Tuning a minibinder against a DUF7674 domain-containing protein

A binder for this site has to cover aromatic and aliphatic side chains that lie among amides and charged groups. Burying a greasy surface is generally favorable, but burying a polar neighbor costs energy unless something replaces the water it loses. The target posing this problem is a DUF7674 domain-containing protein from Bacteroidota, and the binder is a 90-residue helical miniprotein. All structures here are predicted, and every verdict on binding is computed from them rather than measured.

Target sequence: MKNKIYDIPKAARYLAFRIPTIKTEILKLSAMRNFAAILQSIINYQHEILSGHKVEQLKVSIQAIGRIYVKGNTHIRYLIRNLYLRAQAFYADRCTNTEWILIQSYVPQKIKLISINLNK

Starting binder: MKVKELLTLRVLVNQFVAAIRFEGDPEKASEYLEQFLKVAGKISNPEAKKIAELAEKLIEAINNKEEAEKIADELLSLLDKYVFEEFKKQ

Predicted structure:
């Protein structure tokens, strides 16, 4: 019944599994031990999808980030907070209210409470 | 171009903090700041100057975790502002 804590290698493998479109890039960056660049790669991937207004295609990648935030060690949570969650403000101007509500529905509740404090 | 450099700088600041906070490796942290300054030199003068000033303060604070993290947060906030401004142009 105990959930295991994700370390960086496990989190990277999980993200590569959940986001097959950029799996090769994620695994390459993981071998270089560059989790920060992995997160930036996912941000870029999501930005491209949002620019095309294909919001439903964001669901799996947003949920995957949410899971490793909840289950990740403090290093993982720090990088998600300071790279990924800060980048959410970049998306707000690029979507309608309906799209934004849908995007937020993919985000775990624990993360929603934390990310509010990052936007000023 | 400019967005690419700003996003790379965002990555490098966070790698710097991770090297200090989670790895305890100030030599690796210094390498990230060296790369940071190289990339920052590719940005237009007004933004590059302000970014470089904060990076120099970060170098000086490299052995003070709390001060380094404070300066890094300020630097990240500045980079996010510039990234946000660049996205609004699109």
């Amino acid at each position: 019944m105990k959930n295991k804590i994700y370390d960086i290698p496990k989190a990277a493998r999980y993200l590569a599994f959940r986001i097959p479109t950029i799996k090769t890039e994620i695994l390459k960056l993981s071998a270089m031990r560059n989790f920060a660049a992995i997160l930036q790669s996912i941000i870029n991937y999501q930005h491209e999808i949002l620019s095309g207004h294909k919001v439903e295609q964001l669901k799996v990648s947003i949920q995957a980030i949410g899971r490793i935030y909840v289950k990740g060690n403090t290093h993982i949570r720090y990088l998600i907070r300071n790279l990924y969650l800060r980048a959410q403000a970049f998306y707000a101007d690029r979507c309608t209210n309906t799209e934004w509500i849908l995007i937020q529905s993919y985000v775990p509740q624990k993360i929603k409470l934390i990310s509010i404090n990052l936007n000023k | 171009m400019k967005v690419k450099e700003l996003l790379t700088l965002r990555v490098l600041v966070n790698q710097f903090v991770a090297a200090i906070r989670f790895e305890g490796d100030p030599e690796k942290a210094s390498e990230y700041l060296e790369q940071f300054l190289k990339v920052a030199g590719k940005i237009s003068n007004p933004e590059a100057k302000k970014i470089a000033e904060l990076a120099e303060k970060l170098i000086e604070a490299i052995n003070n975790k709390e001060e380094a993290e404070k300066i890094a947060d300020e630097l990240l906030s500045l980079l996010d502002k510039y990234v946000f401004e660049e996205f609004k142009k699109q």

The binder presents its first and fourth helices to the target. Helix 1, from Leu7 to Phe22, runs from the target's Gln40 past Leu83 to His75 and Tyr78. Helix 4, from Asp73 to Phe87, lies along the target's Arg86, Phe90 and Asp93. Each candidate is made from the running best and compared with it, beginning with the starting binder.

The binder with L7P + Q90L is a weaker predicted hit than the running best. Its Pro7 still touches target Gln40, and its terminal Leu90 gains a backbone hydrogen bond to target Arg94, but binder Val83 and Phe87 both slip off target Phe90. Proline lacks the amide hydrogen that a helix uses and may disturb helix 1, although the two mutations cannot be judged separately.

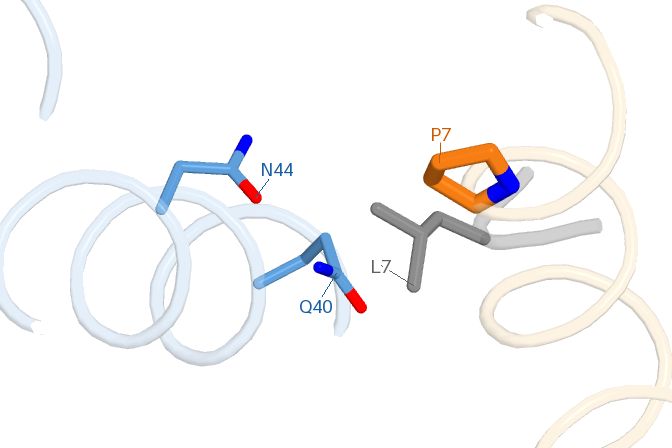
L7P beside target Gln40 and Asn44, with the old side chain in gray, the new one in orange and target residues in blue. Throughout, dashed lines are the polar contacts of just the one model drawn; the description keeps to bonds found in a majority of the models.

D80W is predicted to make a far looser binder than the running best. Binder Asp80, in helix 4, forms a salt bridge with target Arg86 and rests against Phe90. With tryptophan there, the binder cannot be placed reliably on the target. The large indole may simply not fit, but there are no trustworthy new contacts to check this against.

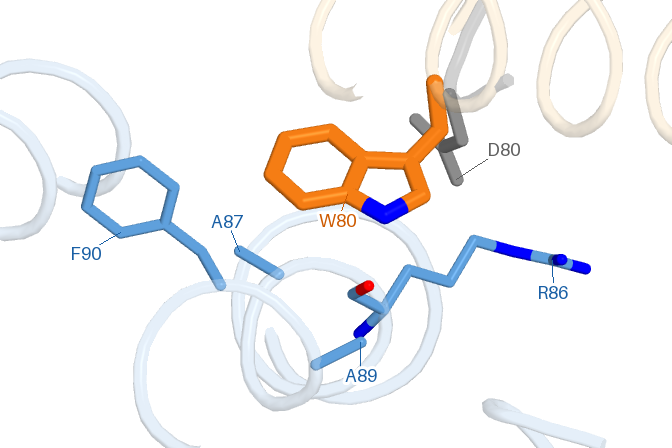
D80W with target Arg86, Ala87, Ala89 and Phe90.

Predicted affinity after D80F + K88Q stands below that of the running best. The mutations remove the binder's Asp80 salt bridge and a lysine that only grazes target Asp93, and again the modelled complex is uncertain. Taken with the tryptophan result, this suggests that position 80 takes aromatic rings poorly, though K88Q may contribute.

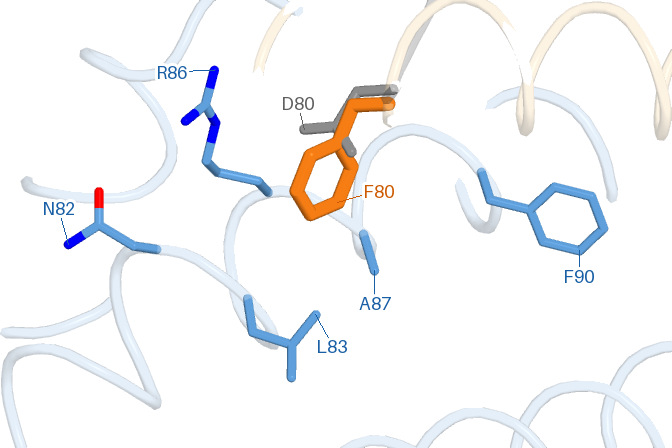
D80F near target Asn82, Leu83, Arg86 and Phe90.

With F84H, the binder is a comparable predicted hit to the running best. Binder Phe84 lies against target Ala89, Phe90 and Asp93, whereas histidine gives up that packing and hydrogen-bonds to Asp93. The polar gain seems to offset the nonpolar loss, and the starting binder stays.

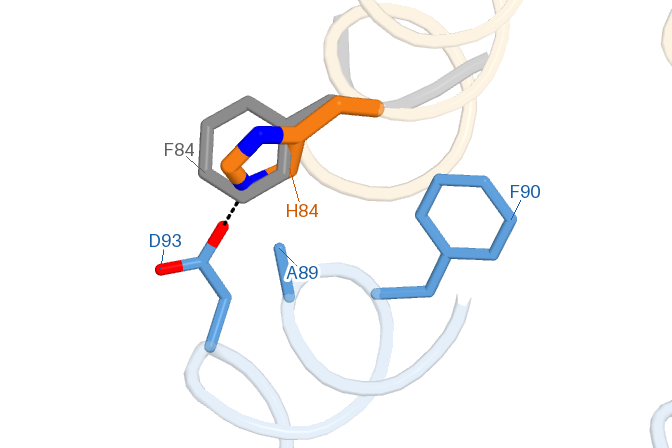
F84H with target Ala89, Phe90 and Asp93.

L7N is expected to tighten binding, and this candidate becomes the running best. Binder Asn7 sits against target Gln40 as leucine did. Elsewhere, binder Asn14 picks up target Asn82, binder Leu76 loses it, and binder Phe84 leaves target Ala89. An amide plausibly makes a better neighbor for glutamine than a hydrocarbon does, although no new hydrogen bond appears to explain the gain.

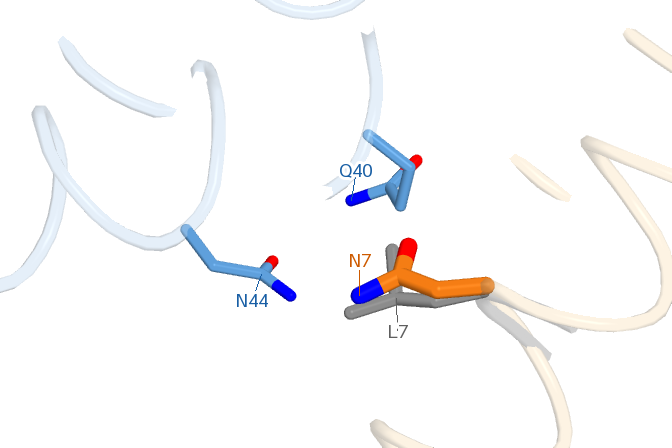
L7N beside target Gln40 and Asn44.

Computed affinity after D80T + F87L rises above that of the running best, so both mutations are carried forward. Binder Thr80 touches target Arg86 and Phe90 without the salt bridge. Binder Leu87 keeps target His47 but, in this model, loses Phe90 and the backbone hydrogen bond to Arg94, while binder Phe84 gains target Ala87. These contacts do not readily explain the improvement, and neither mutation can claim it alone. The charge at position 80 is evidently dispensable here, which points to bulk as the trouble with the aromatic replacements.

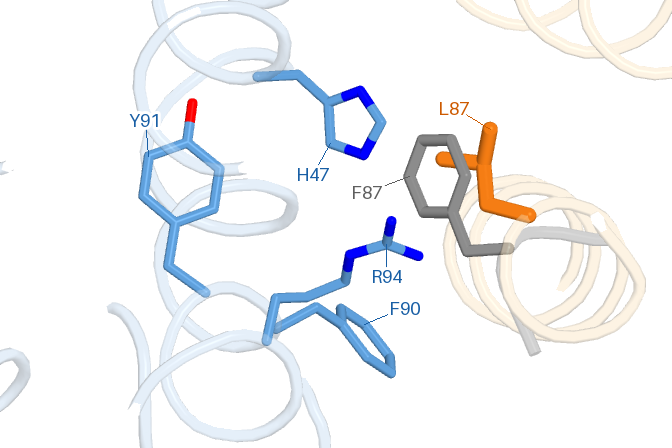
F87L among target His47, Phe90, Tyr91 and Arg94.

On this new background, the binder with F84H is again a comparable hit in the prediction, and Phe84 stays. Histidine exchanges target Ala87 for Ala89, keeps Phe90 and hydrogen-bonds to Asp93, while binder Val83 and Leu87 also reach target Phe90. A busier interface need not be a stronger one, perhaps because the new hydrogen bond only repays the cost of removing water from its partners.

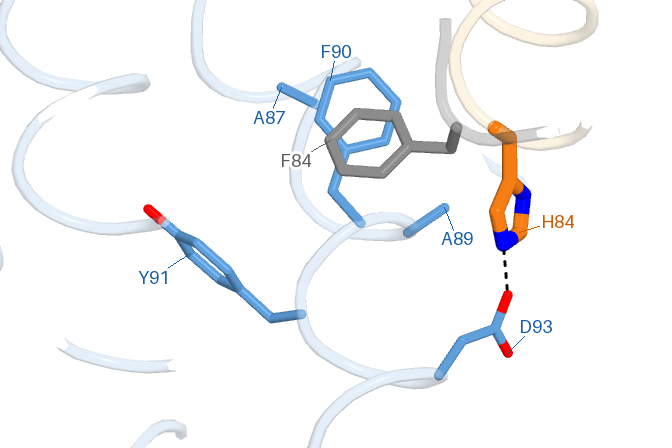
F84H with target Ala87, Ala89, Phe90 and Asp93.

F22L makes the modelled binding far looser than that of the running best. Binder Phe22, on helix 1, spans target Thr74, His75 and Tyr78, but leucine reaches only His75 and Tyr78. Both side chains are hydrophobic, so the loss suggests that this patch needs the reach and flat face of a ring.

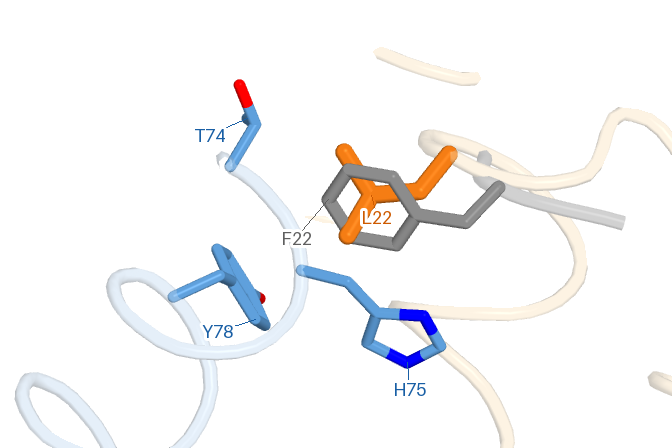
F22L against target Thr74, His75 and Tyr78.

Expected affinity after F84M stands above that of the running best, and the mutation is kept. Binder Met84 holds on to target Phe90 and trades Ala87 for Ala89. Other contacts shift too: binder Arg10 gains target Phe90 and binder Val11 moves from target Ala37 to Leu83, while binder Thr80 loses target Arg86. Methionine is nonpolar and flexible, so it may let the helices settle in a way that neither rigid ring allows.

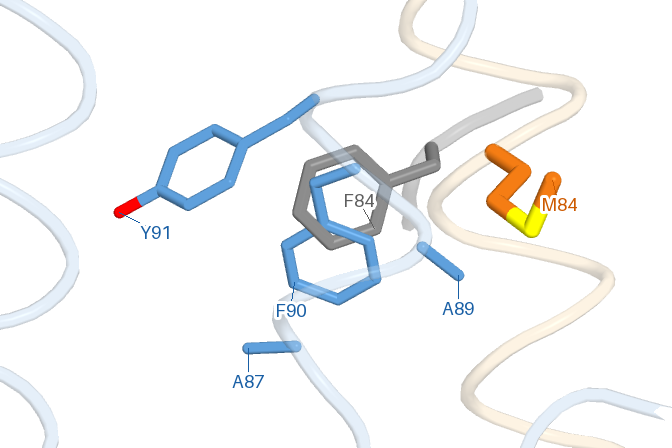
F84M with target Ala87, Ala89, Phe90 and Tyr91.

The candidate with N14F + R21L is a far weaker predicted hit than the running best. Binder Asn14, in the middle of helix 1's binding face, touches target Leu79 and Asn82 and hydrogen-bonds to the Asn82 backbone. Phenylalanine adds contact with target Tyr78 and Leu83 but cannot make that bond. Binder Arg21 only brushes target Tyr78, and Leu21 has no consistent partner. Position 14 is the likelier cause, though this pair cannot establish it.

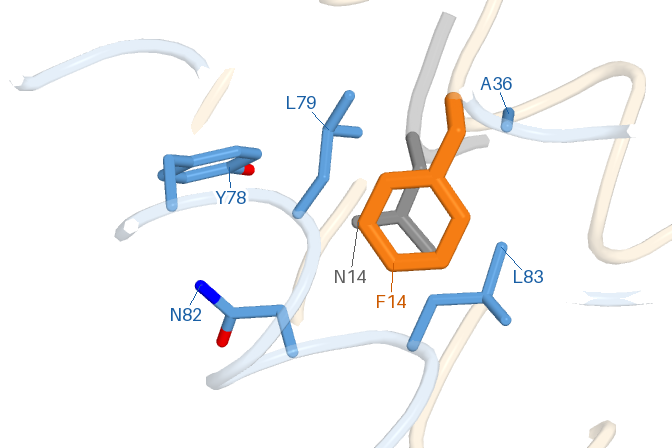
N14F among target Tyr78, Leu79, Asn82 and Leu83.

L76V + V83L is computed to loosen binding greatly relative to the running best. Binder Val76 retains leucine's partners, target Asn82 and Arg86. Binder Leu83, however, loses valine's contact with target Phe90 and merely skims Gln40, and binder Arg10 also leaves Phe90. Uncovering that ring may be costly, as may valine's lower helix propensity at position 76, but the effects are entangled.

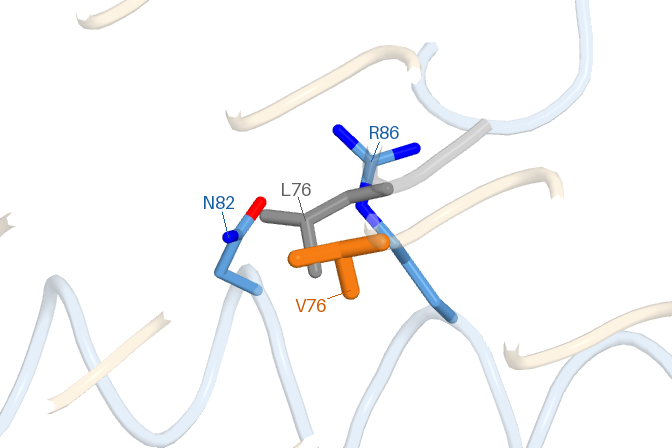
L76V beside target Asn82 and Arg86.

Predicted affinity after S77D + M84H falls below that of the running best. Binder Asp77 turns serine's hydrogen bond to target Arg86 into a salt bridge. Binder His84 keeps target Phe90, loses Ala89 and hydrogen-bonds to Asp93. Since histidine only matched phenylalanine earlier and methionine beat it, losing methionine could account for the decline. The effect of Asp77 alone remains unknown.

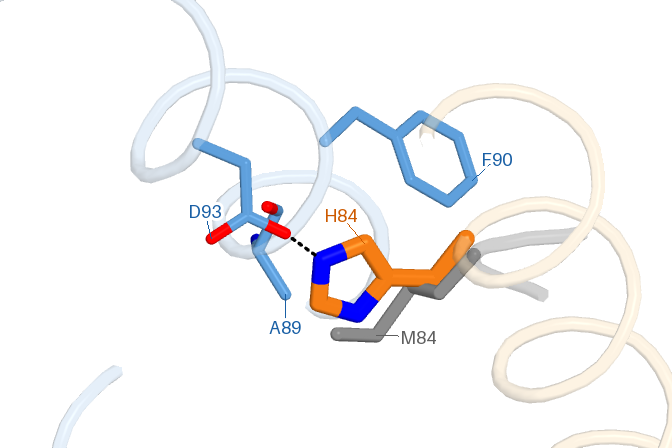
M84H with target Ala89, Phe90 and Asp93.

With N14F alone, the binder is a far weaker modelled hit than the running best, so the earlier loss does not require R21L. The ring again spreads over target Tyr78, Leu79, Asn82 and Leu83 at the expense of the backbone hydrogen bond. Binder Arg10 and Val11 lose their packing against target Leu83, and binder Leu76 leaves target Arg86. The ring probably crowds its neighbors as well as removing a polar anchor.

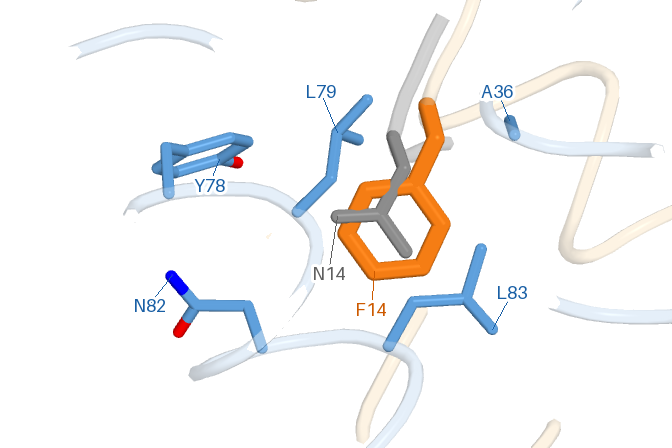
N14F with target Ala36, Tyr78, Leu79, Asn82 and Leu83.

A18S is predicted to give a tighter binder, which becomes the running best. Binder Ala18 simply rests against target His75, whereas serine keeps that contact and adds a hydrogen bond to it. Binder Asn14 also regains target Leu83. The hydroxyl appears to supply a partner for the histidine with very little added bulk.

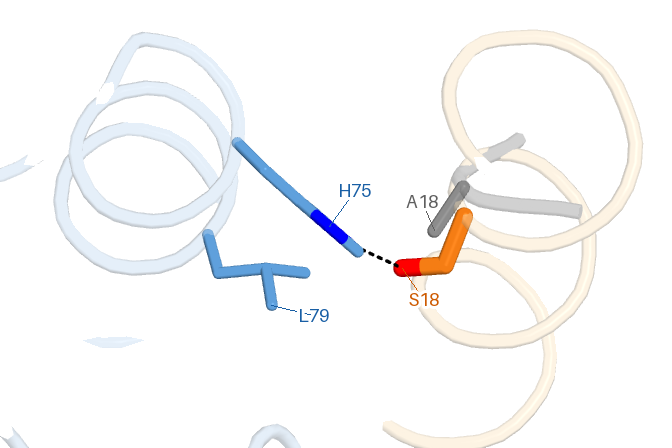
A18S beside target His75 and Leu79.

Computed affinity after S18D stands far below that of the running best. Binder Asp18 still hydrogen-bonds to target His75 and even reaches Leu79. However, binder Val11 and Asn14 come off target Leu83, and Asn14 loses its packing against target Asn82. A carboxylate is expensive to bury beside leucine, which may explain why it fares so much worse than a neutral hydroxyl.

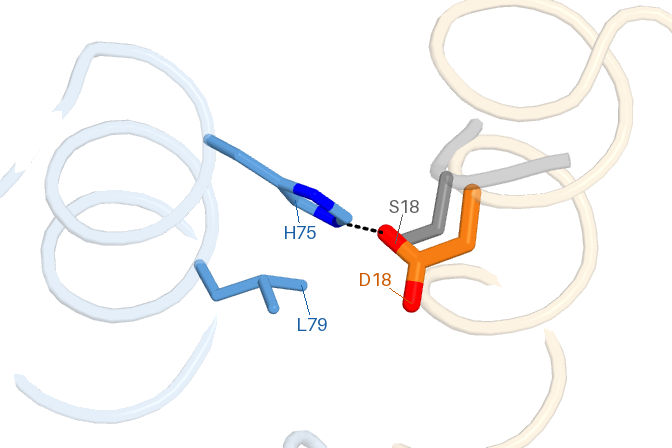
S18D beside target His75 and Leu79.

The binder with N14H + Q15N is a weaker predicted hit than the running best. Its His14 preserves asparagine's contacts, including the bond to the target's Asn82 backbone, but the shorter Asn15 loses glutamine's hydrogen bond to target Asn34. Binder Val11, Ser18 and Leu76 also lose some packing. Either lost reach at position 15 or added bulk at position 14 could be responsible.

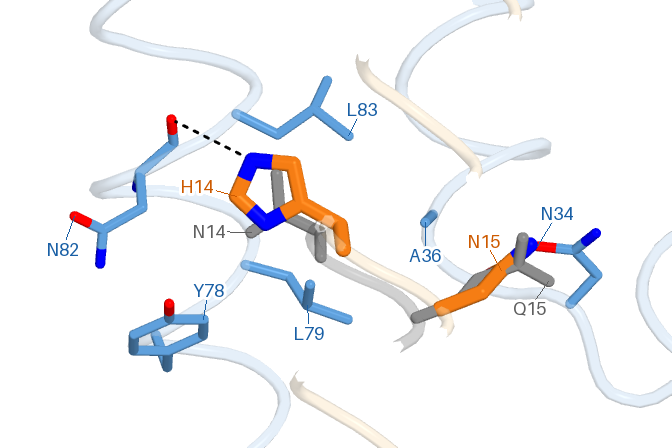
N14H + Q15N with target Asn34, Ala36, Leu79, Asn82 and Leu83.

The best design overall carries L7N + A18S + D80T + F84M + F87L. It is predicted to bind far better than the starting binder, and its interface is modelled with confidence.

Final binder: MKVKELNTLRVLVNQFVSAIRFEGDPEKASEYLEQFLKVAGKISNPEAKKIAELAEKLIEAINNKEEAEKIADELLSLLTKYVMEELKKQ

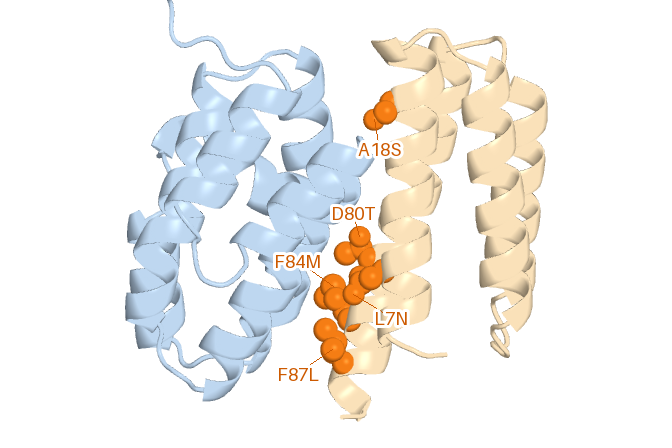
The whole final complex, with the target in pale blue, the binder in pale orange and the side chains that differ from the start as orange spheres.

On the binder's helix 1, the predictions favor compact, neutral polar residues alongside an aromatic anchor. Asn7 meets target Gln40, Asn14 bonds to the target's Asn82 backbone, Ser18 bonds to target His75, and Phe22 covers target Thr74, His75 and Tyr78. Binder Arg10 and Val11 engage target Gln40 and Leu83, and binder Gln15 reaches target Asn34, although none of these is tested alone.

On helix 4, the predictions favor modestly sized, largely nonpolar side chains around target Phe90, namely binder Thr80, Val83, Met84 and Leu87. Around them, binder Asp73, Leu76 and Ser77 meet target Arg86, and binder Lys88 pairs with target Asp93. The changes to avoid in the binder are a large aromatic at position 80, phenylalanine at 14, aspartate at 18 and leucine in place of the ring at 22. Proline at 7 and the combination of Val76 with Leu83 are also disfavored, though that evidence comes only from paired mutations.